Side-chain substitutions in a nanobody against a MIP18 family-like domain-containing protein

The target is a MIP18 family-like domain-containing protein: MAGEVTQERVMEALKEVYDPEIPFNVVDLGLVYGVEVDGRKVKVKMTLTAIGCPMSYFLVEMVRDVIKEKIPEVEDVEVDLVFDPPWTPDRIKPEVRRLLGI

The starting nanobody, numbered sequentially and not by an antibody scheme, is: EVQLVESGGGVVQPGGSLRLSCAASGFTSNNYLMYWYRQAAGIERELIASINSGGTAFYVDSVKGRFTISRDNSENTMYLQMNSLRAEDTGLYYCAARDVSSLGIPSSEAAYWGQGTLVTVSS

The two are predicted to dock like this:
Amino acid sequence: MAGEVTQERVMEALKEVYDPEIPFNVVDLGLVYGVEVDGRKVKVKMTLTAIGCPMSYFLVEMVRDVIKEKIPEVEDVEVDLVFDPPWTPDRIKPEVRRLLGI
Amino acid sequence: EVQLVESGGGVVQPGGSLRLSCAASGFTSNNYLMYWYRQAAGIERELIASINSGGTAFYVDSVKGRFTISRDNSENTMYLQMNSLRAEDTGLYYCAARDVSSLGIPSSEAAYWGQGTLVTVSS
């Protein structure tokens, strides 16, 4: 377990990445659609709260940087931005939805 | 009708501090997101900080550690404490807000905007 790259470690790292337009972490906002781990290579499938957000590439870079910082064993991080299915506020975790009043 | 009014801009020396305020009215609840944008001469308006109703904040790298966004929901007012100001912080600072019912639309299209308050950092 020490030094192993796992989906659990990746998801924990992603809780440190905050969305610029809805300042909660990307996991609690339901932006992470999946994580694949192949040895020391990580692929994150994720979306945005809105198509055409000018901060989108900044968010991708934050994801890459935080994963490498929190999991030094990682050799490569690929972020796959997808828009199918489209993100909706229903994907936000219930406790966060309550804080937003939705 | 939703209105946002900024205040607190002025002229300050490098290394100095200013505190900006944004008074919001016309919202029916505290469930709205608030933002500070700034616009330097010849540059498009850029997001620098955001805050949710619970006080969780995001900052762009250029202001992180120097600026603090906060909000007082009982006064419907947001603040930006700006410390260690630099010449490149000079610009027009806009308050913006959006209702949570618009969460799927970019904030630039769904936000209400104030008129801006000018901050000049001059040596």

All structures and outcomes here are computed rather than measured, so read every effect on binding as a prediction.

The first variant combines Asn52Thr and Gly54Ala in the binder's CDR2 loop and is predicted to improve binding. Thr52 gives up the hydrogen bond that asparagine makes to the backbone of target Pro23 but still rests against Pro23 and Phe24, while the new methyl group of Ala54 just reaches target Leu99. Binder Thr56 shifts from target Tyr18 to Pro23, and binder Asn31 and Leu33 draw back from target Leu100 and Ile22, respectively. Small side chains with some nonpolar surface may suit this hydrophobic patch, although neither substitution can be credited alone. Both are carried forward.

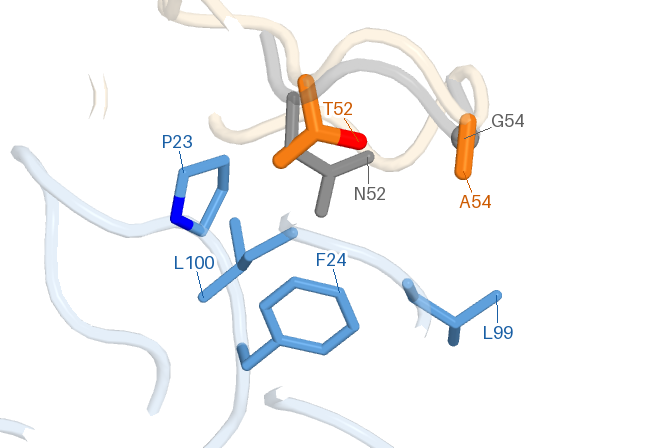
Asn52Thr and Gly54Ala are shown near target Pro23, Phe24, Leu99 and Leu100, with old side chains gray, new ones orange and target residues blue. Dashes in these pictures mark polar contacts in a single prediction; the description keeps to bonds found in a majority of the models.

Thr56Asn, also in CDR2, is predicted to improve binding further and is kept. Threonine lies against target Pro23 and Phe24, whereas asparagine retains only Phe24. An amide can lie favorably against an aromatic ring, but the contacts do not explain the gain.

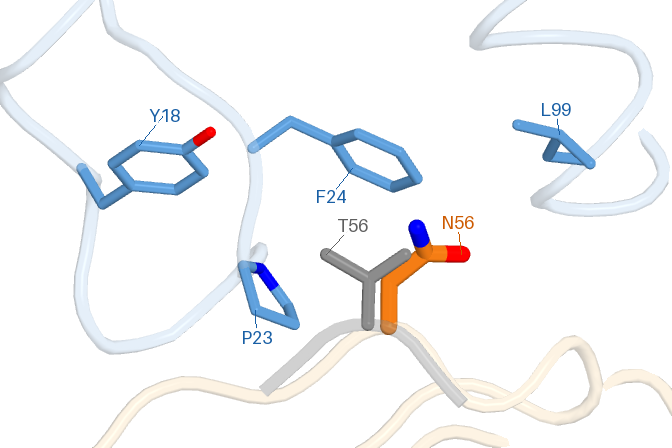
Thr56Asn is shown with target Tyr18, Pro23, Phe24 and Leu99.

In CDR1, Tyr35Phe is predicted to impair binding severely relative to the best design so far. The ring still meets target Glu21, but without its hydroxyl it cannot form the hydrogen bond to that residue's backbone. Since the hydroxyl is the only chemical difference, this bond appears to be an important anchor. Tyr35 stays.

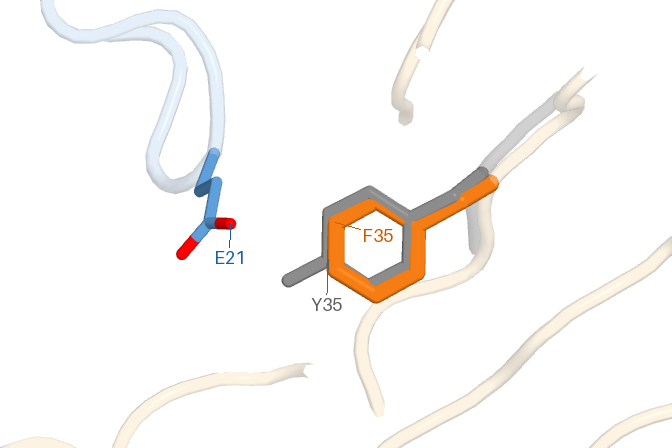
Tyr35Phe is shown beside target Glu21.

Pairing Ser50Val in CDR2 with Ile105Met in CDR3 greatly impairs predicted binding, and both are dropped. Ser50 donates a hydrogen bond to the backbone of target Pro20, while Ile105 only grazes target Ala50. The variant cannot be placed reliably on the target, so its contacts are unknown. Valine's lack of a hydroxyl is a plausible cause, though the methionine may contribute.

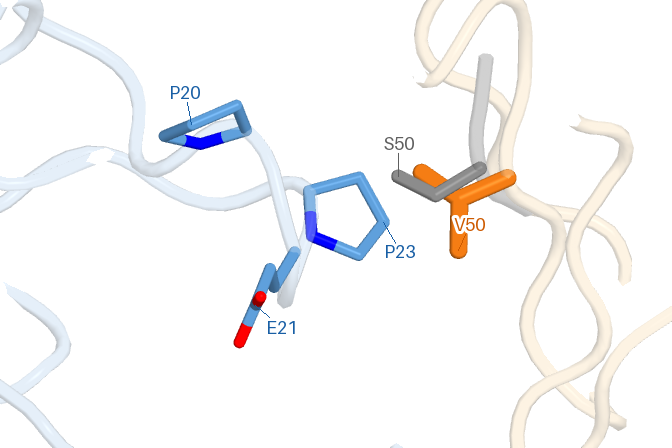
Ser50Val is shown with target Pro20, Glu21 and Pro23.

The CDR1 substitutions Leu33Met and Tyr35His are together predicted to impair binding sharply. Beforehand, Leu33 lightly touches target Glu21, Pro23 and Leu100, and Tyr35 bonds to the Glu21 backbone; afterward, no dependable arrangement of the complex emerges. Histidine can form hydrogen bonds, but it is shorter than tyrosine and may not reach the same partner. Its effect cannot be separated from that of methionine, and neither is kept.

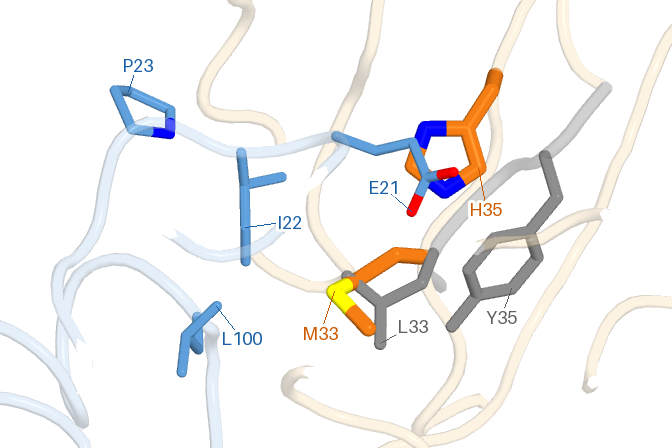
Leu33Met and Tyr35His are shown with target Glu21, Ile22, Pro23 and Leu100.

With Ala57Thr in CDR2 and Ser108Glu in CDR3, binding is predicted to improve, and this variant becomes the best design so far. Position 57 skims target Pro23 with either side chain, and position 108 has no persistent target contact before or after. The neighboring binder residue Ser107, however, now fits closely against target Glu21. The benefit may be indirect, through loop positioning, and cannot be assigned to either substitution.

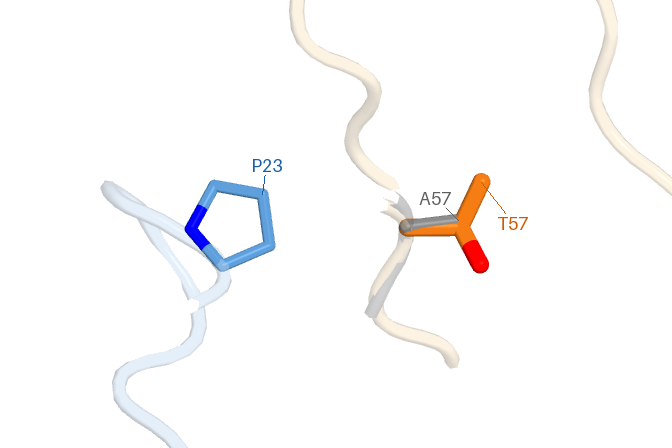
Ala57Thr is shown beside target Pro23.

A variant carrying Phe58Leu in CDR2 and Val100Ile in CDR3 is predicted to impair binding greatly. Binder Phe58 lies against target Tyr18, Pro20 and the target's own Phe58, which sits in a helix; leucine trades that last contact for Pro23. Ile100 reaches target Leu100 as well as Ile102, and binder Asn31 gains a hydrogen bond to the backbone of target Gly101. Meanwhile, binder Tyr35 and Ser50 lose their bonds to the target backbone, and framework Leu47 slides from target Pro20 to Glu21. The pair seems to shift the binder off its anchors, a cost the new contacts do not repay. It is set aside.

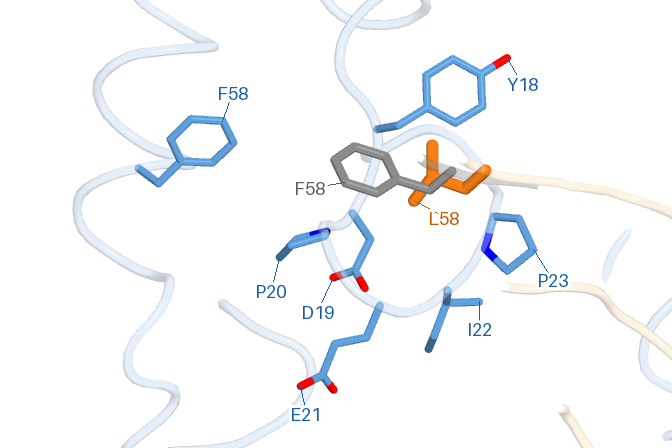
Binder Phe58Leu is shown with target Tyr18 through Pro23 and target Phe58.

Leu103Asn in CDR3 is predicted to impair binding severely, so leucine remains. Leu103 makes a hydrophobic contact with target Ile22, and the variant has no trustworthy modeled position. Asparagine is similar in size, but its amide is costly to remove from water without a hydrogen-bonding partner, which suggests that this site needs a nonpolar side chain.

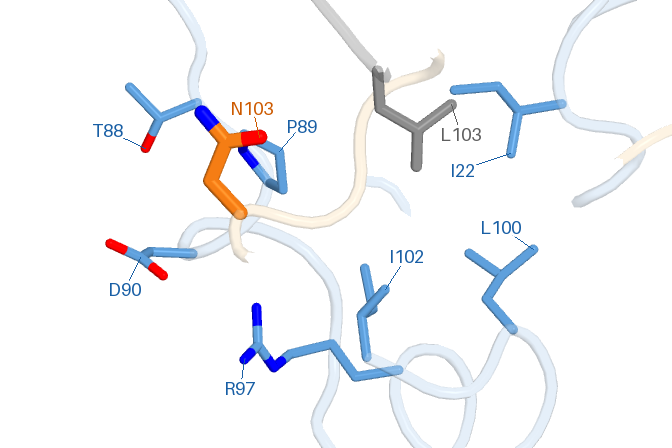
Leu103Asn is overlaid on the earlier design's pose, near target residues including Ile22, Pro89, Leu100 and Ile102.

Together, Ala54Ser in CDR2 and Ser107Arg in CDR3 are predicted to impair binding. Ser54 keeps the contact with target Leu99 and adds a hydrogen bond to its backbone. Arg107 meets target Pro54 and Glu21 and forms a salt bridge with the glutamate, as does binder Arg98. Lost, however, are the hydrogen bonds that Ser107 makes to Glu21 through its backbone and side chain. A small residue holding the glutamate closely may be worth more than a long, flexible one of opposite charge, although Ser54 could share responsibility. Neither is retained.

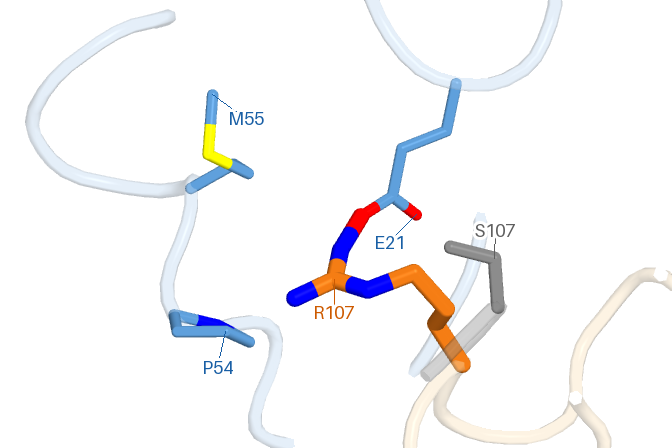
Ser107Arg is shown with target Glu21, Pro54 and Met55.

On its own, Ser50Leu in CDR2 strongly impairs predicted binding and is discarded. Leucine cannot reproduce serine's hydrogen bond to the backbone of target Pro20, and the binder's placement becomes uncertain. The missing hydroxyl, the added bulk or both could be responsible, consistent with the earlier variant containing Val50.

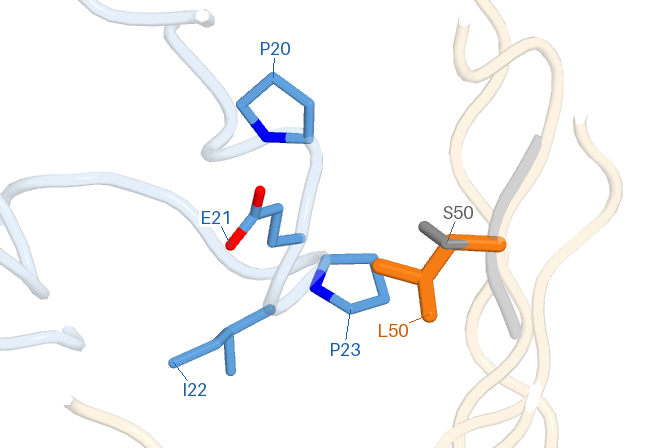
Ser50Leu is overlaid on the earlier design's pose, with target Pro20, Glu21, Ile22 and Pro23.

Val100Ile with Ala111Tyr, both in CDR3, is predicted to impair binding. Ile100 again adds target Leu100 to its Ile102 contact, and Tyr111 brushes target Glu21 where alanine has no lasting contact. Binder Asn31 bonds to the backbone of target Gly101, and binder Leu103 reaches target Trp87. In exchange, binder Pro106 leaves target Ala50, and binder Ser107 loses its backbone hydrogen bond and close fit to Glu21. The larger side chains may displace CDR3, though their separate effects are unknown. The best design so far is unchanged.

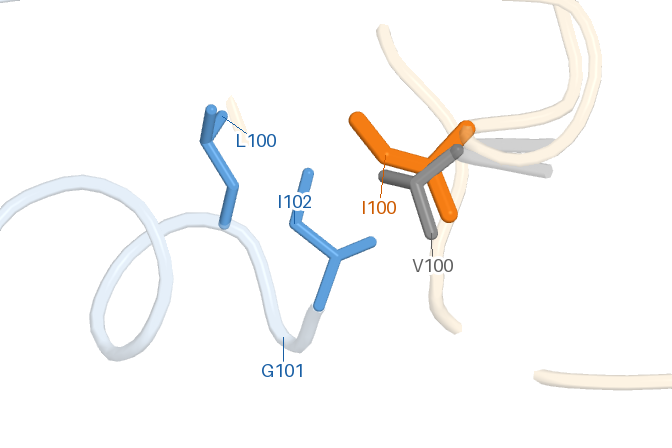
Val100Ile is shown with target Leu100, Gly101 and Ile102.

Asn31Phe in CDR1 is predicted to impair binding and is not adopted. Asparagine only skirts target Leu100 and Gly101, whereas phenylalanine presses against both. These contacts do not account for the loss, but they show that fuller contact need not mean better predicted binding.

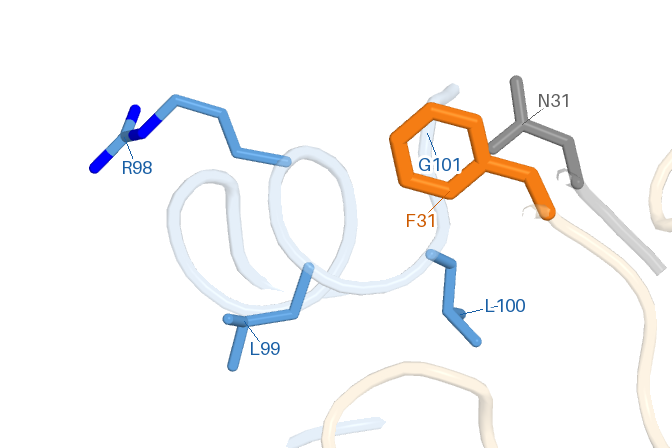
Asn31Phe is shown with target Arg98, Leu99, Leu100 and Gly101.

Combining Tyr35Lys in CDR1 with Asn56Val in CDR2 is predicted to impair binding severely. The original residues engage target Glu21 and Phe24, respectively, and the variant yields no reliable complex. Lysine might seem a natural partner for glutamate, but Tyr35 bonds to the backbone of Glu21 and supplies a rigid ring, features that a positive charge probably cannot replace. Val56 may also contribute, and both are dropped.

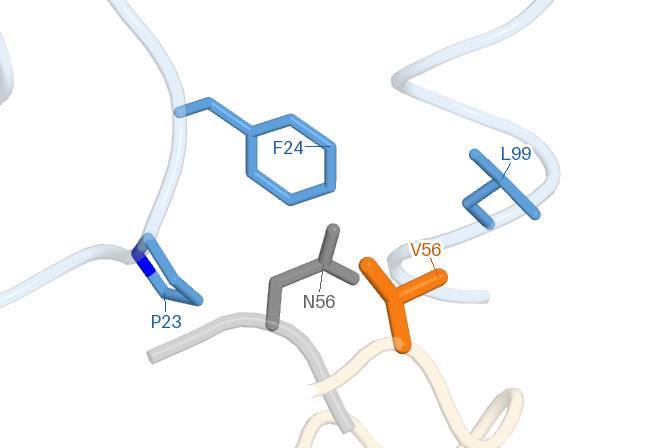
Asn56Val is shown with target Pro23, Phe24 and Leu99.

The CDR2 pair Ser50Asp and Thr57Tyr greatly impairs predicted binding and is not kept. Ser50 bonds to the backbone of target Pro20 and Thr57 makes marginal contact with target Pro23, but the variant's geometry is too uncertain for comparison. Charged aspartate cannot donate a hydrogen bond to a backbone carbonyl, so polarity alone may be insufficient at position 50. An effect of the bulky tyrosine cannot be excluded.

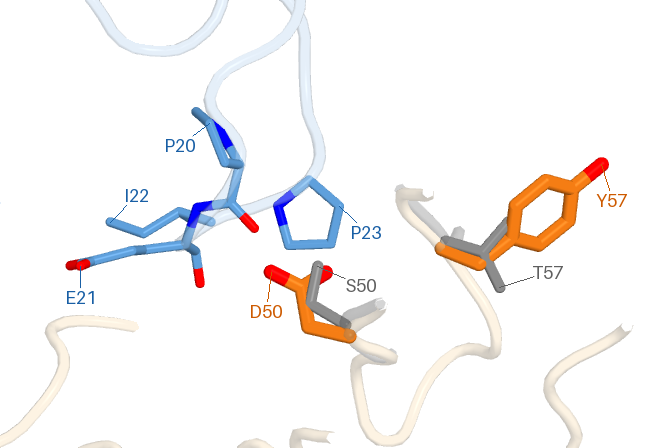
Ser50Asp and Thr57Tyr are overlaid on the earlier design's pose, with target Pro20 through Pro23.

Asn31Thr in CDR1 leaves predicted binding essentially unchanged. Like asparagine, threonine makes only glancing contact with target Leu100 and Gly101, suggesting that this position accepts a small polar residue more readily than a large aromatic one. The best design so far keeps Asn31.

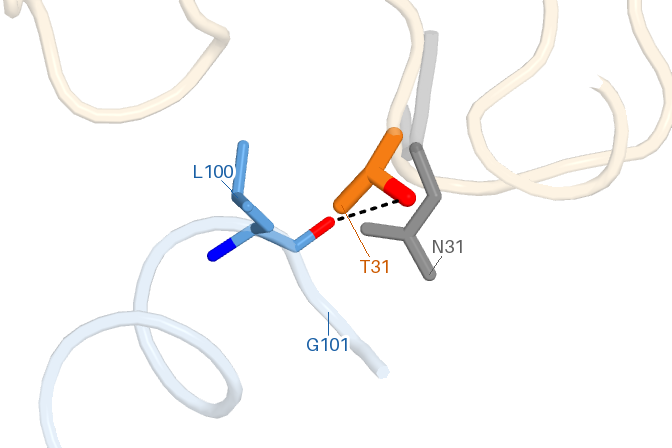
Asn31Thr is shown beside target Leu100 and Gly101.

Leu33Asp, also in CDR1, is predicted to impair binding sharply, and leucine is retained. Although Leu33 only lightly touches target Glu21, Pro23 and Leu100, the variant cannot be positioned with confidence. Aspartate would put a negative charge near Glu21 in otherwise nonpolar surroundings, so repulsion and the cost of shedding water are likely explanations.

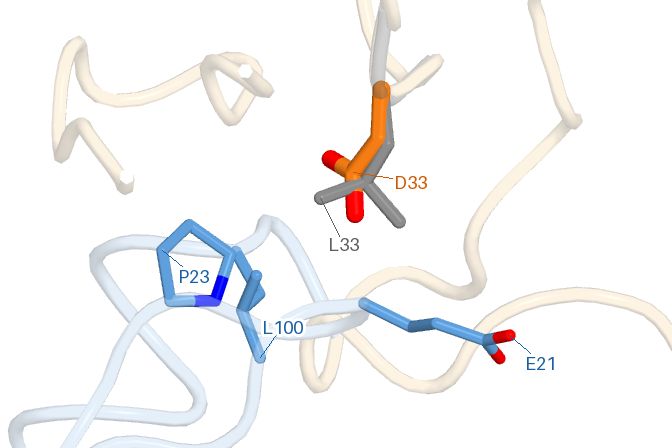
Leu33Asp is overlaid on the earlier design's pose, with target Glu21, Pro23 and Leu100.

The best design overall carries Asn52Thr, Gly54Ala, Thr56Asn, Ala57Thr and Ser108Glu. It is predicted to bind far better than the starting nanobody, and its interface is modeled with confidence.

Its sequence is: EVQLVESGGGVVQPGGSLRLSCAASGFTSNNYLMYWYRQAAGIERELIASITSAGNTFYVDSVKGRFTISRDNSENTMYLQMNSLRAEDTGLYYCAARDVSSLGIPSEEAAYWGQGTLVTVSS

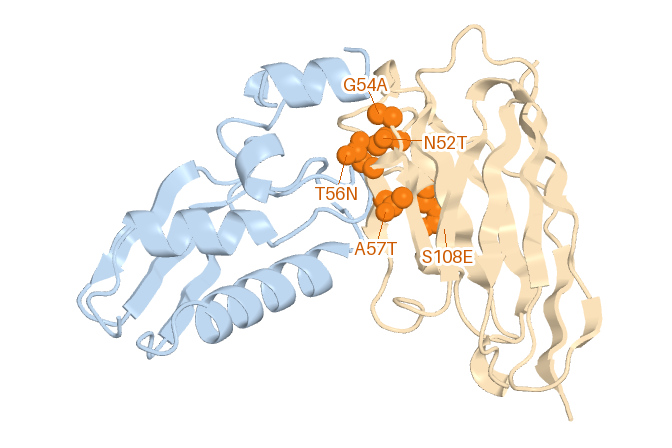
The whole final complex is shown with the target pale blue, the binder pale orange and the side chains that differ from the start as orange spheres.

The predictions favor a binder that holds the target loop from Tyr18 to Phe24 with precisely placed hydroxyl groups. Binder Tyr35 bonds to the backbone of target Glu21, binder Ser50 to the backbone of target Pro20, and binder Ser107 to Glu21. Single substitutions support the importance of Tyr35 and Ser50, while the evidence for Ser107 comes from paired ones.

Around these bonds, the favored contacts are mostly nonpolar. Binder Leu103, which has the clearest support, meets target Ile22. Binder Leu47 and Phe58 cover target Pro20, with the ring also reaching target Tyr18 and Phe58, and binder Val100 and Pro106 meet target Ile102 and Ala50, respectively. In CDR2, the compact Thr52, Ala54 and Asn56 suit target Pro23, Leu99 and Phe24.

The predictions argue against removing the hydroxyl at binder position 35 or 50, and against a polar amide at 103, a negative charge at 33 or a large ring at 31. They also disfavor added packing or salt bridges that come at the expense of the hydrogen bonds to target Pro20 and Glu21.